Mutational analysis of a minibinder against a CarD family regulator

The target is a CarD family transcriptional regulator from Gehongia tenuis, possibly a single domain of it: MLPVGSKIAYPMYGAGIVEGVEEKEILGERRLYYILRFSIDDLQVMVPVTNEQKVGLRCICGEEELEEVLRLLQEPWEPVSDNWTHRYRENFERMKSGVLLDVARVYKELCGLDHKKSLSTGDRKMMGTAQRILVSEIALVKNIPLEDAEKVLSDAV

The starting design is an 85-residue minibinder: SNYTLRYISEEEFYRYGLYDPIGGRLKAVLTSKRGKVEVYYNKERGTFFIVVLDENGRIIVIIERKGTLAETVEFAKDVYERFLV

Structure prediction before any mutation:
Amino acid sequence: MLPVGSKIAYPMYGAGIVEGVEEKEILGERRLYYILRFSIDDLQVMVPVTNEQKVGLRCICGEEELEEVLRLLQEPWEPVSDNWTHRYRENFERMKSGVLLDVARVYKELCGLDHKKSLSTGDRKMMGTAQRILVSEIALVKNIPLEDAEKVLSDAV
Amino acid sequence: SNYTLRYISEEEFYRYGLYDPIGGRLKAVLTSKRGKVEVYYNKERGTFFIVVLDENGRIIVIIERKGTLAETVEFAKDVYERFLV
Repeated sequence: MLPVGSKIAYPMYGAGIVEGVEEKEILGERRLYYILRFSIDDLQVMVPVTNEQKVGLRCICGEEELEEVLRLLQEPWEPVSDNWTHRYRENFERMKSGVLLDVARVYKELCGLDHKKSLSTGDRKMMGTAQRILVSEIALVKNIPLEDAEKVLSDAV
Repeated sequence: SNYTLRYISEEEFYRYGLYDPIGGRLKAVLTSKRGKVEVYYNKERGTFFIVVLDENGRIIVIIERKGTLAETVEFAKDVYERFLV
């Protein structure tokens, strides 16, 4: 069980903090819930403790893992297939996985594509989501404000 | 994604006594064979609750956020894709 104050992440919504663990009766069933706070959009999330792995909760990465992510973002952009349907589906699965390196790959790919042409509405939304996930985790890993984390990300890409 | 989106009118909510698990009023539901995403508005908190239910009606996750109904329903569509697809 995650202790209160743990820095965590979950897929698609980024990094947050365990604010508490509370027993609640909802829909006629008493269950123990994590109370999570995510700084992006100021989300409060309640997850049954027994669903931790099902919803894809993980601890935030370490500083060395974050440096690997930032190095990946700095690599030269390589052209990808023009088959946008397959690309979009693959990137959606990468985002859903919650693996930070996969999120970074999506962000890098879409940033590069955006420089070459206008993104579809779906791709632009996904790029924005990837950006927010990366910024939130950078902020918690480095213990810095979100606006400073935004600059760390923009300087790396 | 294979879901049906349904908005719940205030009259419908009061007429049928729809369940209110977080002290909020049900405003919209996304429904499929895989489960449901229910959107509630809690007037006292000024926030929305998005409740994700599996096919057996058990809670997967509950998300509280601020915003408009329209913004929250768009968010709920993303939530459906993440937890029920």

The site centres on a target strand running from Leu43 to Pro48, whose backbone pairs with the binder's fifth strand at Ile62 and Glu64. On one side, binder loops meet the target's Ile26, Leu27, Glu29 and Arg31. On the other, the binder's second helix faces the target's Tyr10, Met12, Tyr13 and Lys125. All structures and binding effects here are model predictions, and experiments might show otherwise. Mutations are always in the binder, and each variant is compared with the baseline, the best design so far.

(1) Tyrosine 19 to phenylalanine and arginine 45 to lysine alter loop residues with little or no target contact, while aspartate 78 to serine replaces a helix residue salt-bridged to the target's Lys125. The variant is expected to hurt binding. None of the new residues makes a steady contact, and the lost charge pair is the likeliest cause, though it is not tested alone.

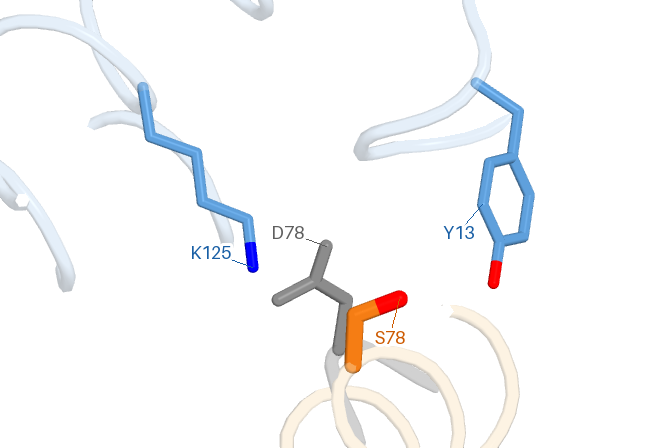
Aspartate 78 to serine near Tyr13 and Lys125, with the old side chain gray, the new one orange and target residues blue. The close-ups each come from a single predicted structure, whose polar contacts are dashed; the discussion ignores those that don't recur across predictions.

(2) Tyrosine 19 changes to proline, isoleucine 59 to glutamine and phenylalanine 83 to tryptophan. Loop residue Ile59 rests on the target's Ile26 and Leu27, and helix residue Phe83 on its Tyr10 and Val55. A large destabilization of the complex is predicted. Trp83 keeps both contacts, but Gln59 gives up Leu27 while hydrogen-bonding to the target's Tyr33 and Ile26 backbone, and binder Arg58 loses its salt bridge to target Glu29. The glutamine may unsettle this loop, although the proline could also strain the fold.

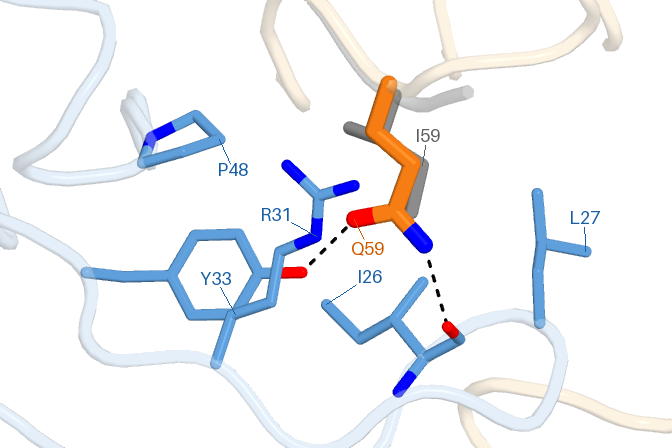
Isoleucine 59 to glutamine, with target Ile26, Leu27, Arg31 and Tyr33.

(3) This variant combines glycine 57 to leucine, arginine 58 to methionine and glutamate 64 to aspartate. Gly57 grazes the target's Leu27, Arg58 pairs with its Glu29, and Glu64 bonds to its Gln44 backbone. The set is predicted to be strongly deleterious, and no reliable bound structure emerges. The loop may need glycine's flexibility, and aspartate generally suits strands poorly.

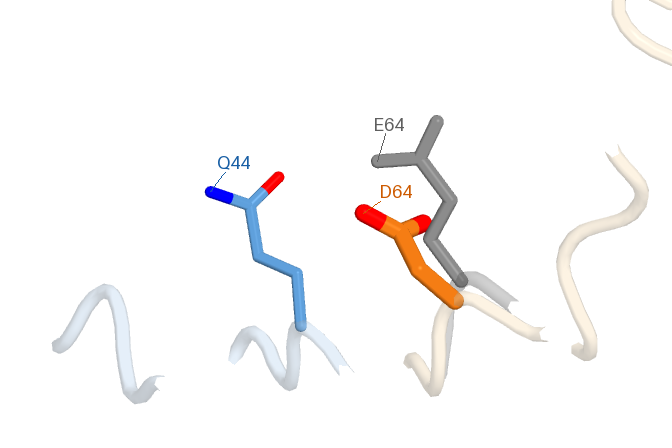
Glutamate 64 to aspartate beside target Gln44, with the variant laid onto the earlier design's pose.

(4) Proline 21 to glutamine and isoleucine 22 to tryptophan alter a loop beside the target's Ile26, on which Ile22 packs. Valine 61 to arginine replaces a strand residue lightly touching the target's Val45, Met46, Val47 and Val55. These mutations are expected to hurt greatly. The binder cannot be placed with confidence, plausibly because a long, charged side chain fits badly among those hydrophobic residues.

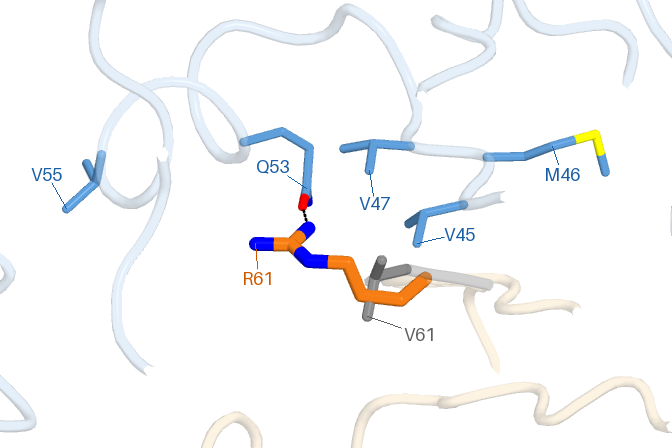
Valine 61 to arginine, with target Val45, Met46, Val47 and Val55.

(5) Leucine 53 to alanine shortens a strand residue just reaching the target's Leu27. It accompanies arginine 58 to methionine, at the Glu29 salt bridge, and isoleucine 60 to valine, where the strand lies against the target's Lys54. The combination is predicted to destabilize the complex. Ala53 loses contact, Met58 cannot pair charges, and Val60 leaves Lys54 while keeping its backbone bond to target Asn51. Several small losses may add up.

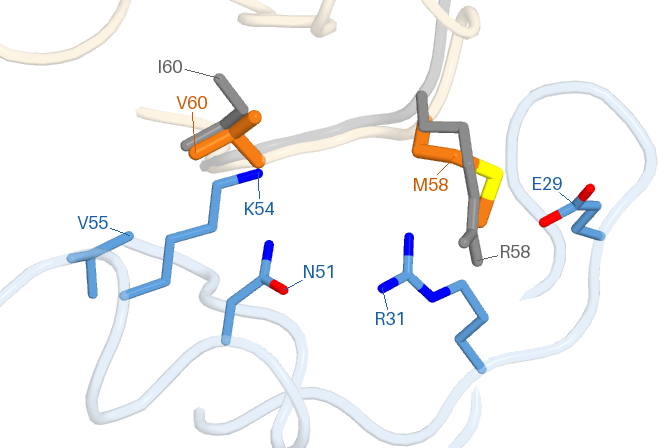
Isoleucine 60 to valine and arginine 58 to methionine, with target Glu29, Arg31, Asn51 and Lys54.

(6) Glycine 57 becomes valine, isoleucine 62 glutamine and phenylalanine 75 tyrosine. In the baseline, Ile62 sits against the target's Ile26 and Met46, and helix residue Phe75 against its Tyr13 and Leu43. The predicted effect is severely deleterious, leaving no trustworthy binding arrangement. Polar groups enter two hydrophobic contacts and the loop again loses its glycine, and any of these could be responsible.

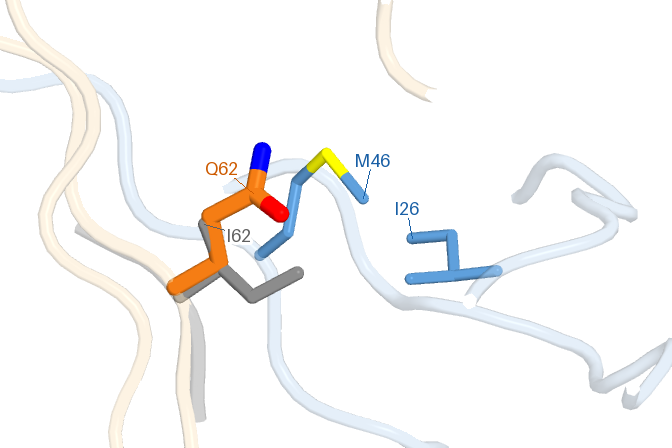
Isoleucine 62 to glutamine, with target Ile26 and Met46.

(7) Tyrosine 19 to phenylalanine returns, with isoleucine 63 to leucine and glutamate 81 to proline. Strand residue Ile63 contacts the target's Val45, while helix residue Glu81 only brushes its Phe92 and Lys96. The variant is predicted to be neutral. Leu63 also reaches the target's Tyr13 and Leu43, and Pro81 meets Phe92. Proline's cost to a helix might offset that extra packing.

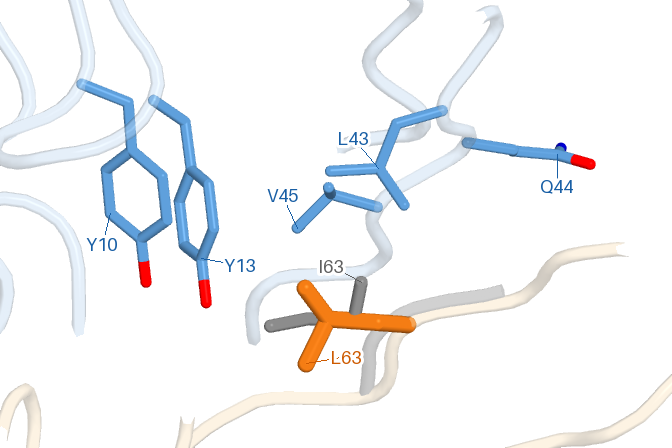
Isoleucine 63 to leucine, with target Tyr13, Leu43 and Val45.

(8) The mutations are isoleucine 59 to glutamate, glutamate 64 to aspartate and arginine 82 to tyrosine. Ile59 covers the target's Ile26 and Leu27, Glu64 pairs with its strand, and helix residue Arg82 leans on its Met12. Together they are expected to hurt considerably. Glu59 trades its packing for a salt bridge to target Arg31, and binder Phe49 leaves target Met46. Asp64 keeps the strand bond, and Tyr82 spreads over the target's Pro11, Met12 and Lys96. A charge beside the hydrophobic patch may be costly, but the blame cannot be divided.

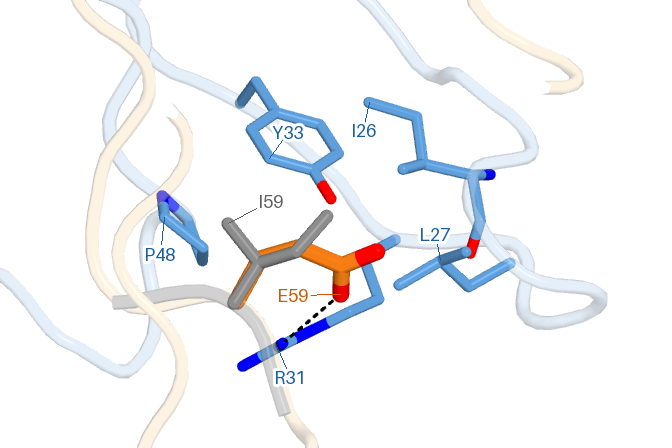
Isoleucine 59 to glutamate, with target Ile26, Leu27 and Arg31.

(9) Arginine 45 changes to glutamine, isoleucine 60 to glutamine and glutamate 64 to asparagine. Arg45 skims the target's Gln44, Glu64 bonds to that residue's backbone, and Ile60 contacts the target's Lys54. Little change in binding is predicted. Gln60 hydrogen-bonds to the target's Asn51 and Lys54, apparently a fair exchange on this polar surface, and Asn64 preserves the strand pairing. The starting design remains the baseline.

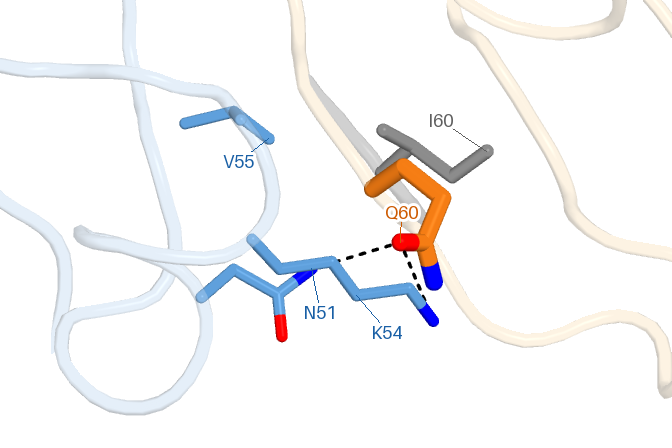
Isoleucine 60 to glutamine, with target Asn51 and Lys54.

(10) Isoleucine 22 to asparagine replaces a loop contact with the target's Ile26. Glycine 23 to leucine adds a side chain where there is no steady contact, and glutamate 81 to leucine lies near the target's Phe92. The variant is predicted to stabilize the complex and becomes the baseline. Asn22 stays on Ile26 and hydrogen-bonds to the target's Glu25 backbone, Leu23 covers Ile26 and Leu27, and binder Asp20 now bonds to the Leu27 backbone. Since Leu81 remains peripheral, the gain probably comes from this better-seated loop.

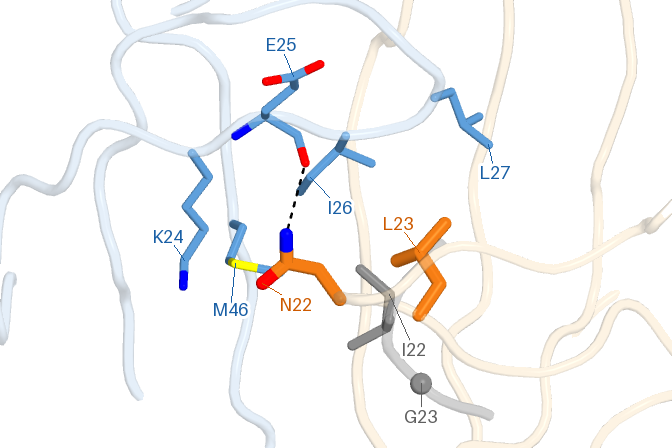
Isoleucine 22 to asparagine and glycine 23 to leucine, with target Glu25, Ile26 and Leu27.

(11) On this baseline, valine 51 becomes alanine, arginine 58 glycine and isoleucine 63 methionine. Strand residue Val51 grazes the target's Leu27, Arg58 pairs with its Glu29, and Ile63 now contacts its Tyr13 and Val45. The predicted effect is neutral. Met63 keeps both contacts, whereas Ala51 and Gly58 lose theirs. The salt bridge seems dispensable here, perhaps because Arg58 also lies near the like-charged target Arg31.

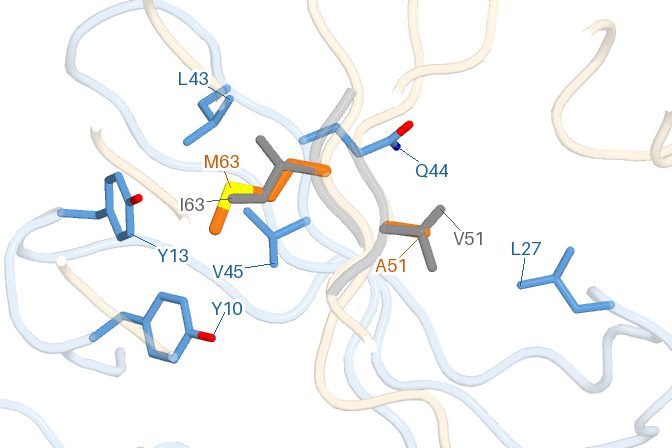
Isoleucine 63 to methionine and valine 51 to alanine, with target Tyr13, Leu27 and Val45.

(12) Asparagine 22 to aspartate, isoleucine 59 to threonine and arginine 65 to glutamine come together. Asn22 bonds to the target's Glu25, Ile59 rests on its Ile26 and Leu27, and strand residue Arg65 scarcely reaches its Leu43. The variant is expected neither to help nor to hurt. Asp22 loses the hydrogen bond, and Thr59 loses the packing but keeps backbone bonds to the target's Arg31 and Asn51. A compact, branched shape may therefore matter more at 59 than the packing itself.

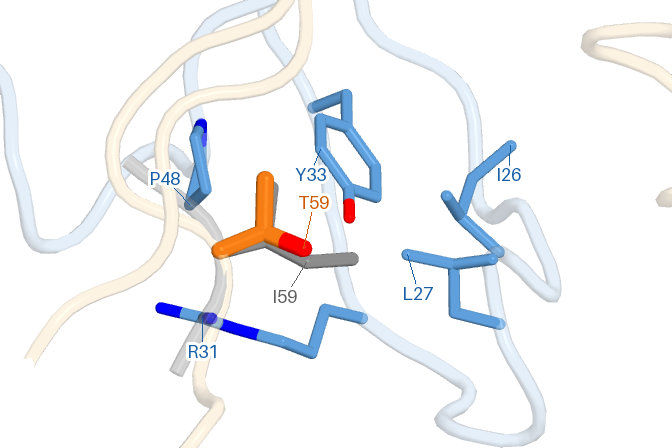
Isoleucine 59 to threonine, with target Ile26, Leu27 and Arg31.

(13) Isoleucine 59 to tyrosine places a ring at that same hydrophobic patch. Arginine 65 to methionine and leucine 81 to phenylalanine alter marginal contacts with the target's Leu43 and Phe92, respectively. The complex is predicted to be greatly destabilized. Tyr59 reaches the target's Leu27, Arg31, Tyr33 and Pro48, and Phe81 meets Phe92, while binder Arg58 loses Glu29. The added contacts do not explain the result, though the ring may crowd the loop.

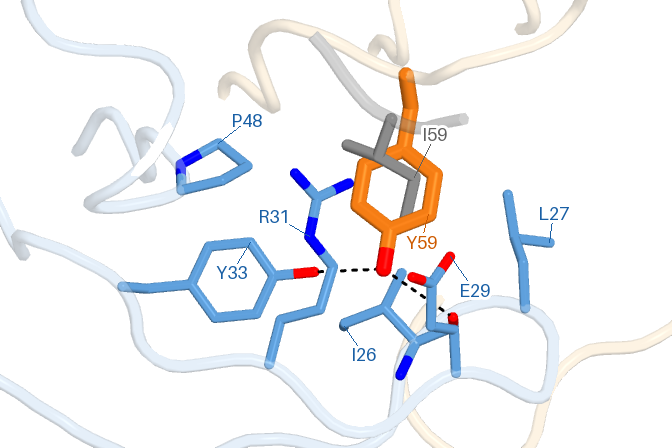
Isoleucine 59 to tyrosine, with target Leu27, Arg31, Tyr33 and Pro48.

(14) Glutamate 38 to tyrosine and tyrosine 40 to leucine change strand residues at the fringe of the target's Leu27, and glutamate 64 to histidine changes the partner of its Gln44. This set is predicted to be neutral. His64 keeps the backbone pairing and adds packing and a hydrogen bond to Gln44. Tyr38 gains Leu27, but Leu40 and binder Leu23 lose it, so gains and losses may cancel.

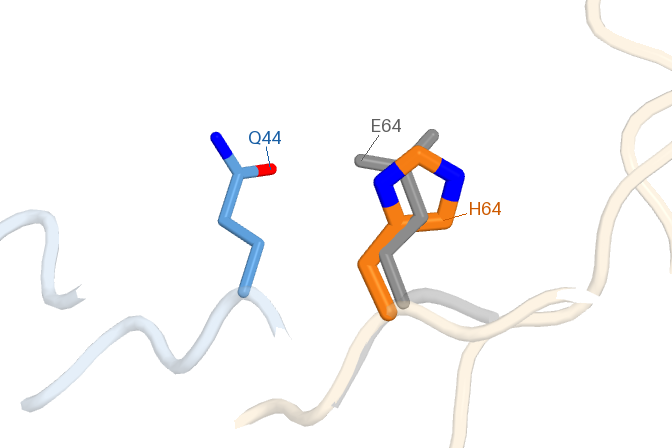
Glutamate 64 to histidine, with target Gln44.

(15) Glutamate 11 to aspartate, in the first helix and without steady target contact, accompanies arginine 82 to tyrosine and phenylalanine 83 to asparagine. Arg82 now packs against the target's Pro11 and Met12 and bonds to its Pro11 and Val55 backbone, while Phe83 contacts its Tyr10, Tyr13 and Val55. The variant is predicted to be highly beneficial and is adopted. Tyr82 lies against the target's Met12, Tyr13 and Phe92, Asn83 largely withdraws, and binder Val61 gains target Tyr10. Tyr82 also appears in the unfavorable variant 8, so its value may depend on context, such as room left by the smaller residue at 83.

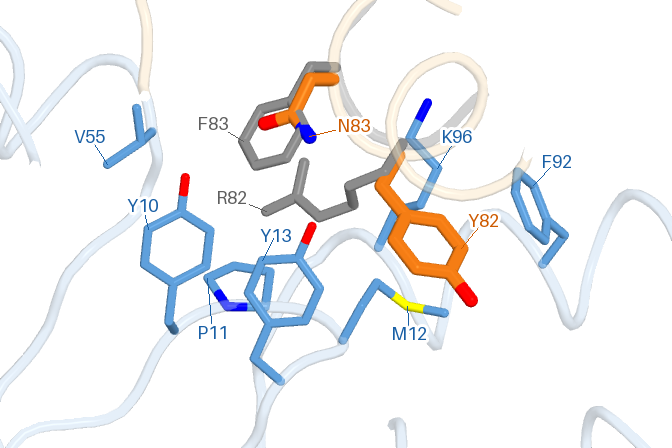
Arginine 82 to tyrosine and phenylalanine 83 to asparagine, with target Tyr10, Met12, Tyr13 and Phe92.

The best design is variant 15, which also carries the mutations of variant 10. It has a confidently modelled interface and is predicted to bind far better than the start: SNYTLRYISEDEFYRYGLYDPNLGRLKAVLTSKRGKVEVYYNKERGTFFIVVLDENGRIIVIIERKGTLAETVEFAKDVYLYNLV

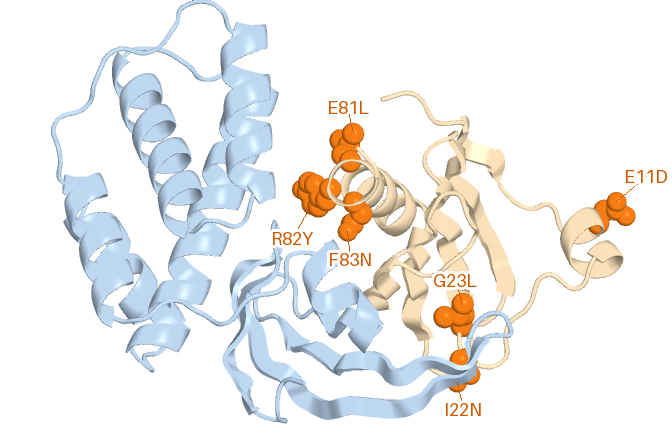
The final complex, with the target pale blue, the binder pale orange and side chains that differ from the start as orange spheres.

For this target, the predictions favor a binder strand paired with Gln44 and Met46, carrying hydrophobic side chains at binder positions 61 to 63 and supported by Phe49 and Phe75. The target's Ile26 and Leu27 are best covered by the loop bearing Asn22 and Leu23, with a compact, branched residue at 59. On the binder's second helix, the favored arrangement is Tyr82 beside a small polar residue at 83, with Asp78 retained opposite target Lys125. Position 60 appears to accept glutamine, 63 leucine or methionine, and 64 asparagine or histidine.

Although no mutation is tested alone, the predictions argue against glutamine, glutamate or tyrosine at binder position 59, valine or leucine in place of Gly57, charged or polar residues at 61 and 62, and aspartate at 64. Extra contacts do not by themselves improve predicted binding.